Designing a nanobody against ribosomal protein uL23

The target is bacterial uL23, a protein of the large ribosomal subunit. The site is a mostly helical surface where hydrophobic side chains lie among charged ones, next to the N-terminal tail.

Target sequence: MSKPLHEILERPVITEKSVKLSQAGRYTFRCKTSANKIEIKAAIETVYEVEVANVNTLIMKGKTKQVGRARKGRTSDYKKAIVTLAPDAKATRLKEIFEGA

Starting nanobody (VHH): EVQLLESGGGLVQPGGSLRLSCAASGFTVSKYYMSWVRQAPGKGPEWVSGIFPKDELIYYADSVKGRFTISRDNSKNTLYLQMNSLRAEDTAVYYCARPRPGEISFEGAYRGQGTLVTVSS

The two are predicted to dock like this:
Amino acid sequence: MSKPLHEILERPVITEKSVKLSQAGRYTFRCKTSANKIEIKAAIETVYEVEVANVNTLIMKGKTKQVGRARKGRTSDYKKAIVTLAPDAKATRLKEIFEGA
Amino acid sequence: EVQLLESGGGLVQPGGSLRLSCAASGFTVSKYYMSWVRQAPGKGPEWVSGIFPKDELIYYADSVKGRFTISRDNSKNTLYLQMNSLRAEDTAVYYCARPRPGEISFEGAYRGQGTLVTVSS
């Protein structure tokens, strides 16, 4: 199985709640459902130049939405990862993303 | 300043071997996901292989699995791609790559100028 970086991480999840979590060193990401915690940790450490202490994941079910007249669609499932940084981790890039700096 | 310098390409016959090198400066190769990506004339880039900083996470595209080996020498800060059993389909410019800070996509990666591999009779 080939697994380029793009098949692990999709994008940061920026919400009011995730921004508050980031102030405690916990950062939220949307990941491929096939990615495991070890891969997510490795990808975050290399992309954002941080040390990760822990990764918590959960599967988020896709939402039903109206796609066209009388047609219903469903957004894809994804894995939400909450990444806790090691103490004193230097999170310059993540802070810029989550705090809007 | 992050710099990547690929070398080792050349003309080789089918079934032959080449070893590509990627000398890195401005960062420590062992601390990043590093990858080889190739681009054949008139085609889009194709991921070939990647290696994560933790020891056991090495990946290959199916088209090269069993023929190519990614490795690194941390004392020389250099990434390698050993290419065996080369085929005409392997003809491409080969790039080594590292993600830019905060960039998940390959298109935003640091890359060198590439090294040309031509596999032809």
């Amino acid at each position: 199985m080939s697994k380029p970086l793009h098949e692990i991480l999709e994008r940061p999840v920026i919400t009011e709640k995730s921004v508050k979590l980031s102030q405690a060193g916990r950062y939220t990401f949307r990941c491929k459902t096939s990615a495991n915690k070890i891969e997510i940790k490795a990808a975050i450490e290399t992309v954002y130049e941080v040390e990760v202490a822990n990764v918590n994941t959960l599967i988020m079910k896709g939402k039903t939405k109206q796609v066209g007249r009388a047609r219903k669609g469903r957004t894809s499932d994804y894995k939400k990862a909450i990444v806790t940084l090691a103490p004193d981790a230097k999170a310059t890039r993540l802070k810029e993303i989550f705090e809007g700096a | 300043e992050v710099q990547l310098l690929e070398s080792g390409g050349g003309l080789v016959q089918p079934g032959g071997s080449l070893r590509l090198s990627c000398a890195a400066s401005g960062f420590t190769v062992s601390k990043y996901y590093m990858s080889w990506v190739r681009q054949a004339p008139g085609k889009g880039p194709e991921w070939v292989s990647g290696i994560f900083p933790k020891d056991e996470l090495i990946y290959y595209a199916d088209s090269v699995k069993g023929r190519f080996t990614i490795s690194r020498d941390n004392s020389k800060n250099t990434l390698y791609l050993q290419m065996n059993s080369l085929r005409a389909e392997d003809t491409a410019v080969y790039y080594c790559a590292r993600p830019r800070p905060g960039e998940i996509s390959f298109e935003g990666a640091y890359r060198g100028q590439g090294t040309l591999v031509t596999v032809s009779s």

All structures and effects on binding described here are computed predictions, and none has been measured. Residues are numbered sequentially along each chain, without an antibody numbering scheme.

At the start, the nanobody's Y33, F52, P99 and I104 together cover a patch formed by target L5, I8, L9, A42, A43, T46 and V47. Framework W47 lies against target S2, K3 and P4. Binder Y32 and Y59 hydrogen bond to target E49 and E39, respectively. Each mutant is built on the running best and compared with it, beginning with this design.

The first mutant is G102Y+E103W, in CDR3. G102 shares a backbone-to-backbone hydrogen bond with target V47, which E103 only grazes. Predicted affinity decreases, and the starting design stays. The mutant has no reliable bound model to read contacts from. One possibility is that the loop's close approach to the target depends on glycine's small size and flexibility, though the tryptophan could also be responsible.

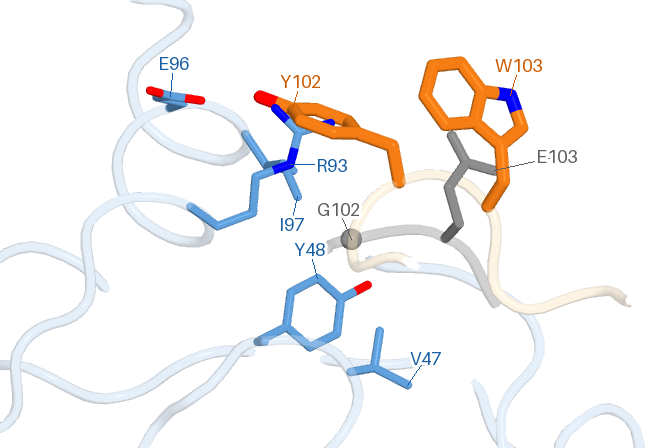
G102Y+E103W overlaid on the earlier pose near target V47, Y48 and R93, with old side chains gray, new ones orange and target residues blue. Throughout, dashed lines are the polar contacts of just the one model drawn; some don't hold up in repeat predictions, and the text doesn't count them.

Next is I58T+I104L. I58 in CDR2 has no consistent contact with the target, while I104 in CDR3 rests on target L9 and V47. This is expected to be a much weaker binder and is dropped. Its placement is uncertain, so contacts cannot explain the loss. Threonine might give CDR2 less internal support, but its effect cannot be separated from the leucine's.

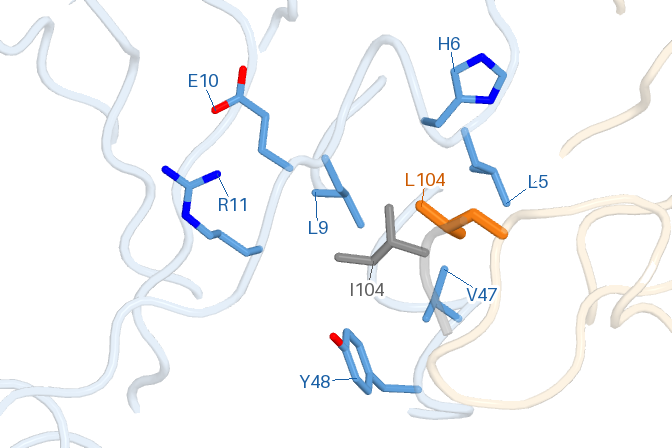
I104L with target L5, H6, L9 and V47.

R98A+I104L pairs the same substitution over target L9 and V47 with a change at the base of CDR3, where R98 brushes target E49. Predicted affinity decreases sharply, and neither change is kept. No dependable pose emerges. An arginine here often helps organize CDR3, so removing it may cost more than its light contact suggests.

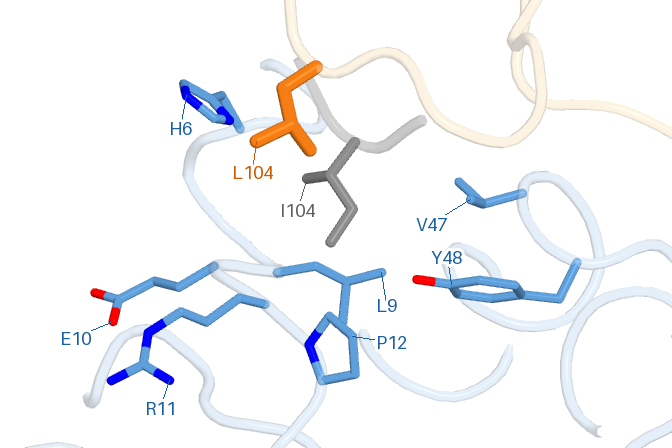
I104L superimposed on the earlier pose beside target H6, L9 and V47.

In K31R+L57M, both original residues are peripheral: K31 in CDR1 just reaches target T46, and L57 in CDR2 skims target I38 and A42. Predicted affinity is essentially unchanged, so the starting design remains the running best. R31 stays as marginal as the lysine, while M57 settles against target I38, E39 and A42. The extra contact brings no evident gain, perhaps because holding a flexible methionine in place has its own cost.

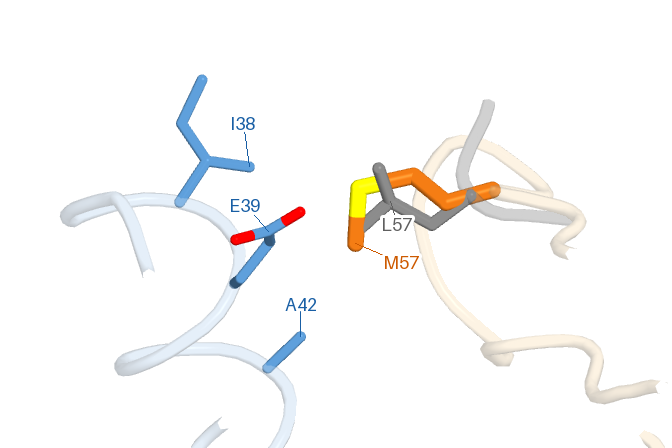
L57M beside target I38, E39 and A42.

Y59R+R100M changes a CDR2 tyrosine that leans on target K3 and hydrogen bonds to target E39, along with a CDR3 arginine that hardly meets target V47. The pair is expected to hurt and is set aside. The complex cannot be modelled with confidence. Arginine at 59 could in principle pair with the glutamate, but it gives up the ring and brings positive charge near the target's lysine.

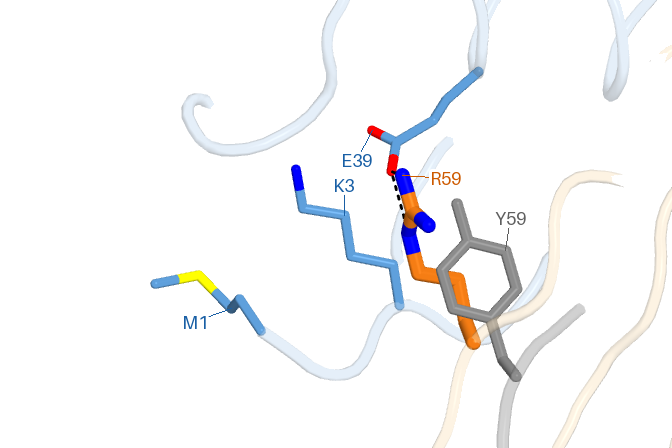
Y59R with target M1, K3 and E39.

E103N+I104L alters neighbors in CDR3, with E103 at the fringe of target V47 and I104 seated on target L9 and V47. The result is expected to be a weaker binder and is not carried forward. With no trustworthy pose, the cause is open. Losing a charge while shifting the branch point of the next side chain may change how the loop sits.

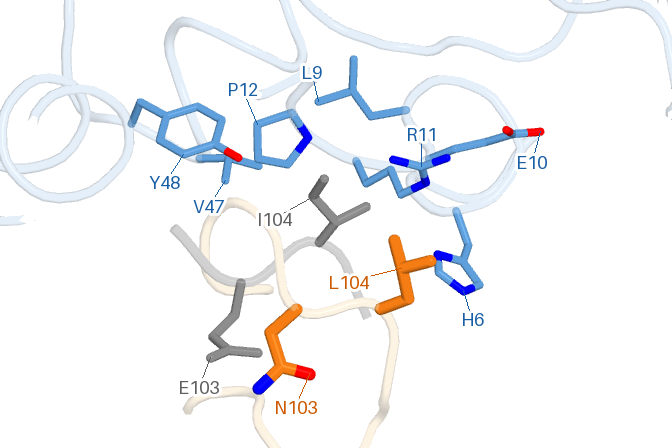
E103N+I104L laid over the earlier pose, with target L9, V47 and Y48.

R100S+G102Y replaces R100, in glancing contact with target V47, and G102, whose backbone bonds to that same valine. Predicted affinity decreases, leaving the running best as it is. The binding geometry is unresolved. G102Y has now lost with different partners, which casts suspicion on the tyrosine without isolating it.

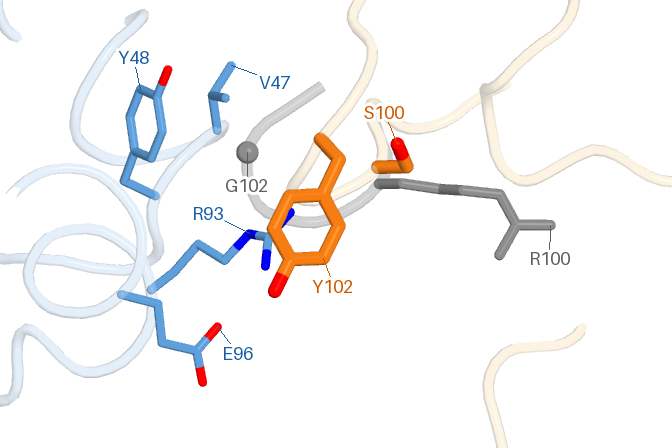
R100S+G102Y placed on the earlier pose near target V47, Y48 and R93.

P99I+P101R exchanges both CDR3 prolines. P99 sits against target L5, and the backbone of P101 accepts a hydrogen bond from target R93. The mutant is expected to bind about as well as the running best, which keeps its place. I99 touches target L5 and V47, while R101 lies along target E49 and forms a salt bridge with it. The bond to target R93 is gone, and that loss, or a looser loop, may offset the new interactions.

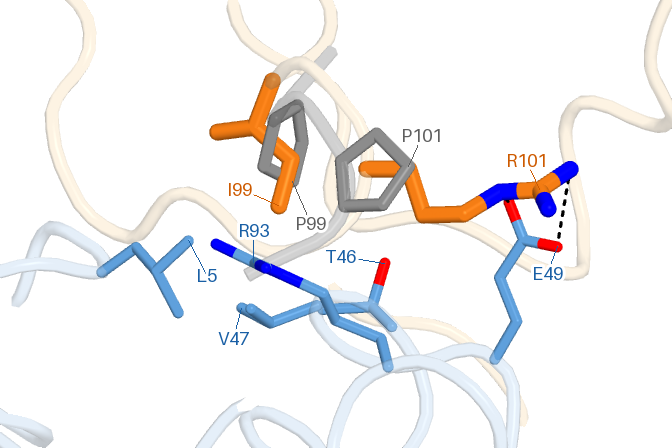
P99I+P101R with target L5, V47, E49 and R93.

P101W+G102Y puts aromatics where the binder's backbone hydrogen bonds to target R93 and V47. These substitutions are expected to hurt badly and are discarded. No convincing bound arrangement is found. Proline followed by glycine often makes a tight turn, and adjacent bulky residues plausibly disrupt that shape.

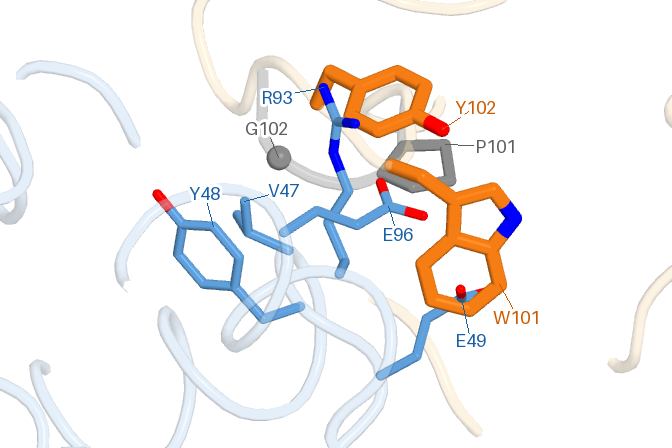
P101W+G102Y overlaid on the earlier pose beside target V47, E49 and R93.

Y32R+I104L changes the CDR1 tyrosine that lies against and hydrogen bonds to target E49, plus the isoleucine over target L9 and V47. Predicted affinity holds roughly steady, and the mutant is not adopted. R32 still contacts target E49, and binder R98 gains a salt bridge to it. L104 keeps the isoleucine's partners and adds a backbone hydrogen bond to target H6. Leucine can evidently be accommodated, so the earlier losses with I104L may owe more to the accompanying substitutions, unless Y32R compensates here.

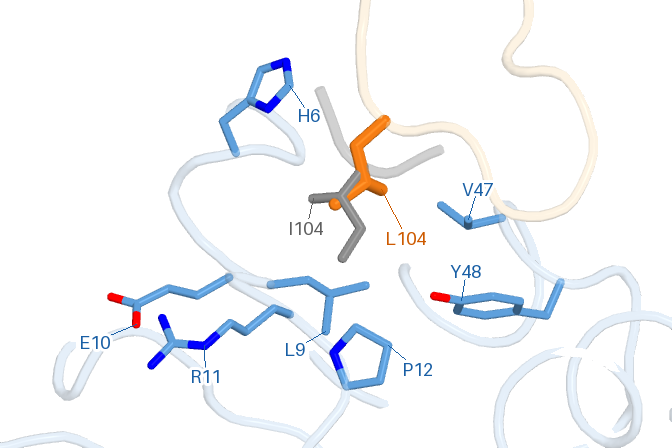
I104L among target H6, L9, V47 and Y48.

Y32K+G102K places lysines at the tyrosine bonded to target E49 and the glycine bonded to target V47. A weaker binder is expected, so both originals stay. The model is too uncertain to show whether K32 reaches the glutamate. The loss fits a need for glycine at 102, although losing the tyrosine may contribute.

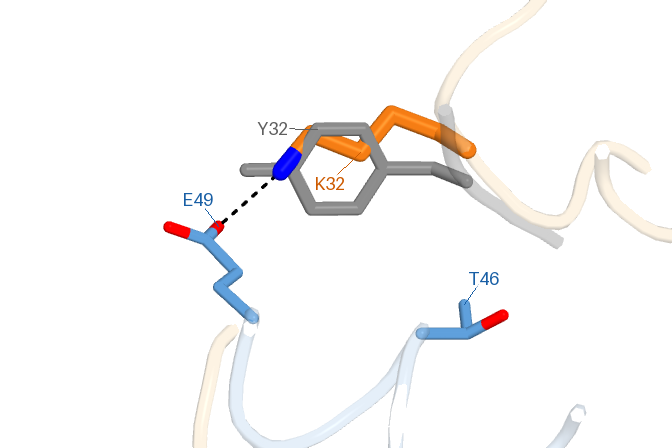
Y32K next to target T46 and E49.

Y33R+S105I spans CDR1 and CDR3. Y33 presses on target L5 and T46 and has a backbone hydrogen bond with the latter, whereas S105 scarcely reaches target H6. There is a large decrease in predicted affinity, and the pair is rejected. Lacking a reliable structure, a reasonable guess is that arginine's charge is poorly suited to the nonpolar surface the ring covers.

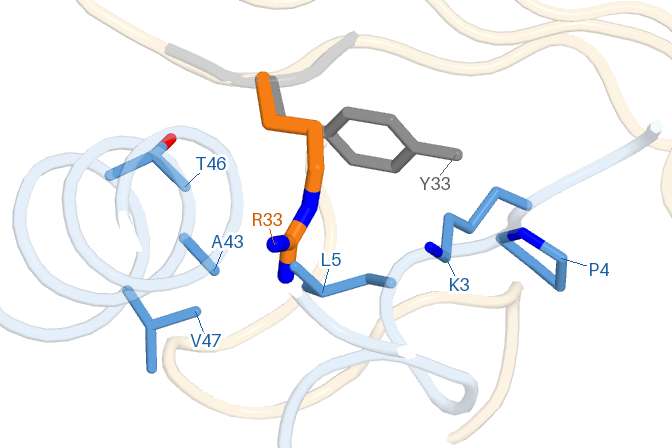
Y33R superimposed on the earlier pose near target L5, A43 and T46.

Y32H+L57I swaps the tyrosine at target E49 for a smaller ring and changes the branching of the leucine loosely touching target I38 and A42. This is expected to hurt, and the running best is unchanged. The pose is indeterminate. Histidine may be too short to reproduce the tyrosine's contact, but the isoleucine cannot be cleared.

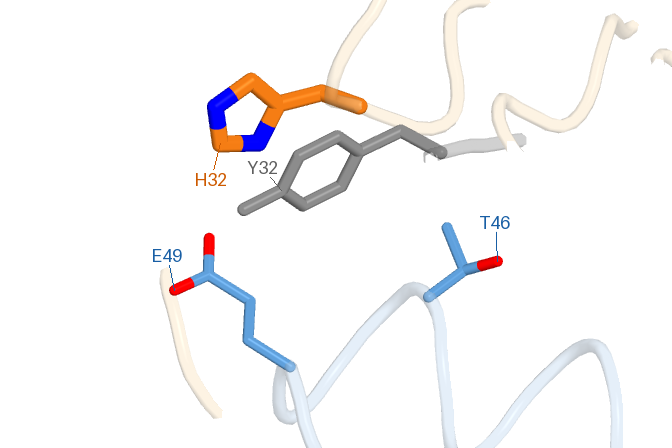
Y32H with target T46 and E49.

Y32N+L57M revisits those positions, with Y32 bonded to target E49 and L57 just within reach of target I38 and A42. Predicted affinity decreases, and the mutant is left behind. It has no well-defined pose. Since L57M is tolerated alongside K31R, asparagine is the likelier culprit. Among the replacements at 32, only arginine appears in a mutant that holds level, perhaps because its long, flat-ended side chain best mimics tyrosine.

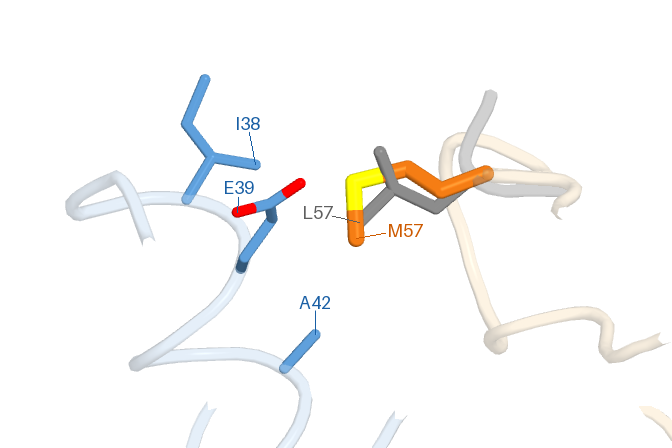
L57M near target I38, E39 and A42.

F52L+Y59Q changes two CDR2 aromatics. F52 nestles among target L5, I8, A42 and A43, and Y59 spans target K3 and E39. The mutant is expected to be a weaker binder, so the rings are retained. Its contacts cannot be assigned reliably. Leucine may underfill the hydrophobic patch, and glutamine offers less flat surface to the target's lysine.

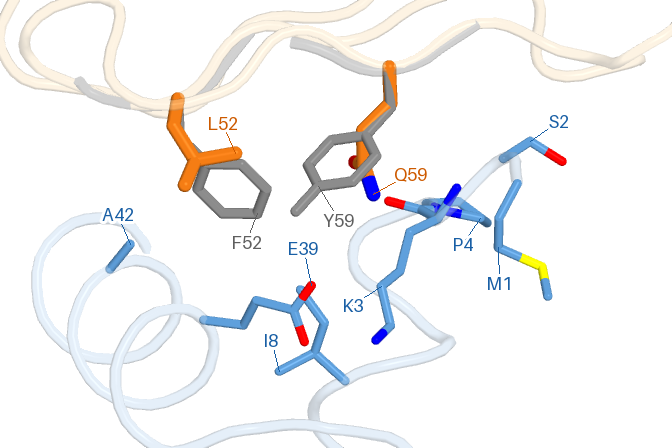
F52L+Y59Q laid over the earlier pose with target K3, I8, E39 and A42.

D55Y+I104T combines a change at CDR2's D55, which has no lasting target contact, with another at the isoleucine on target L9 and V47. Predicted affinity increases, and this becomes the running best. Y55 lies across target I38, K41 and A42 and hydrogen bonds to target E45. T104 fits against target L5, H6 and L9, and binder Y59 now also packs against target E39. The tyrosine plausibly helps by extending the interface and removing a negative charge near a glutamate, but the credit cannot be divided between the substitutions.

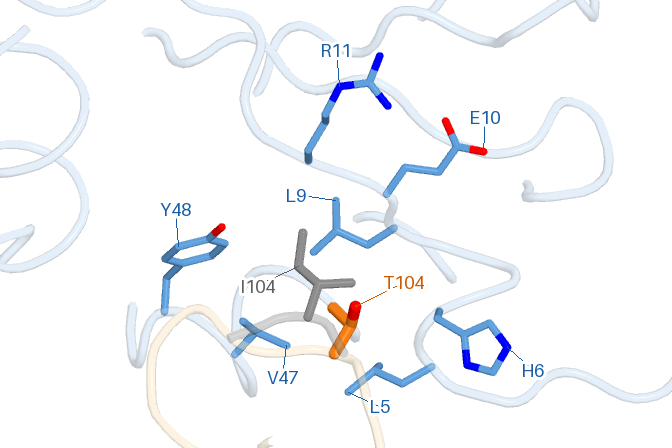
I104T with target L5, H6, L9 and V47.

V29F+E56G is made on top of D55Y+I104T. Neither V29 in CDR1 nor E56 in CDR2 has a persistent contact with the target. The pair is expected to help greatly and is kept. F29 and G56 make no steady contact either, but others appear: binder L57 against target I38, P101 against target R93, and T104 against target V47. The effect therefore looks indirect. Phenylalanine may firm up the packing beneath CDR1, while glycine may ease the CDR2 turn or remove an unfavorable charge, though the contacts do not settle this.

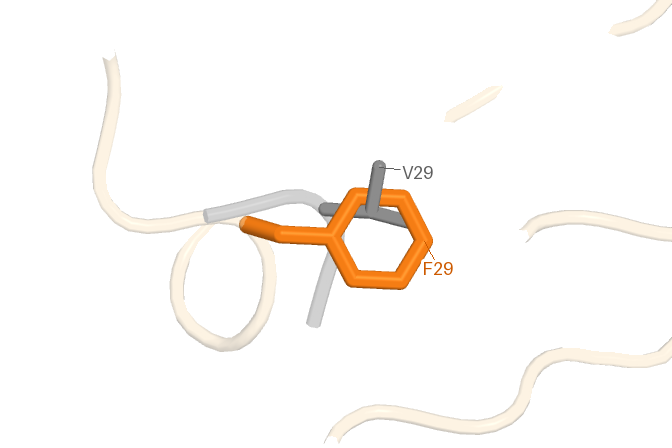
V29F, with no target residue close enough to be drawn.

The best design overall is V29F+D55Y+E56G+I104T. It is expected to be a much stronger binder than the start, and its interface is modelled with confidence.

Final sequence: EVQLLESGGGLVQPGGSLRLSCAASGFTFSKYYMSWVRQAPGKGPEWVSGIFPKYGLIYYADSVKGRFTISRDNSKNTLYLQMNSLRAEDTAVYYCARPRPGETSFEGAYRGQGTLVTVSS

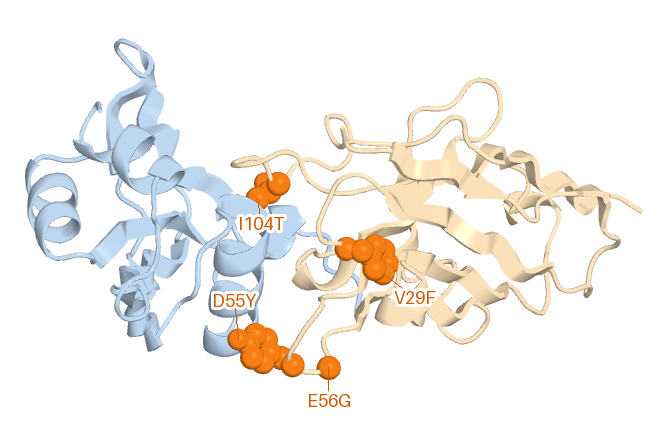
The final complex, with the target pale blue, the binder pale orange and side chains that differ from the start as orange spheres.

For this target, the predictions favor a binder that covers the hydrophobic center with aromatics and meets the charged rim with polar groups. Binder Y33 and F52, helped by P99, cover the surface around target L5, while framework W47 holds the N-terminal tail. Tyrosine suits the rim because it can both pack and donate a hydrogen bond: binder Y32, Y55 and Y59 pair with target E49, E45 and E39, respectively. Binder K54 adds a salt bridge to target E45.

In CDR3, the favored design keeps G102 for its backbone bond to target V47, with P101 against target E49 and R93 and F106 against target H6. A compact threonine at 104 packs among target L5, H6, L9 and V47 while hydrogen bonding to the backbone of target L9. Away from the contact surface, the predictions favor binder F29 and G56 together.

They argue against large side chains at 102, trading away the aromatics at 33, 52 and 59, and lysine, histidine or asparagine at 32. I58T and R98A also warrant caution, although the original residues have little or no target contact. All these warnings come from paired substitutions, so each identifies a likely cause that has not been isolated.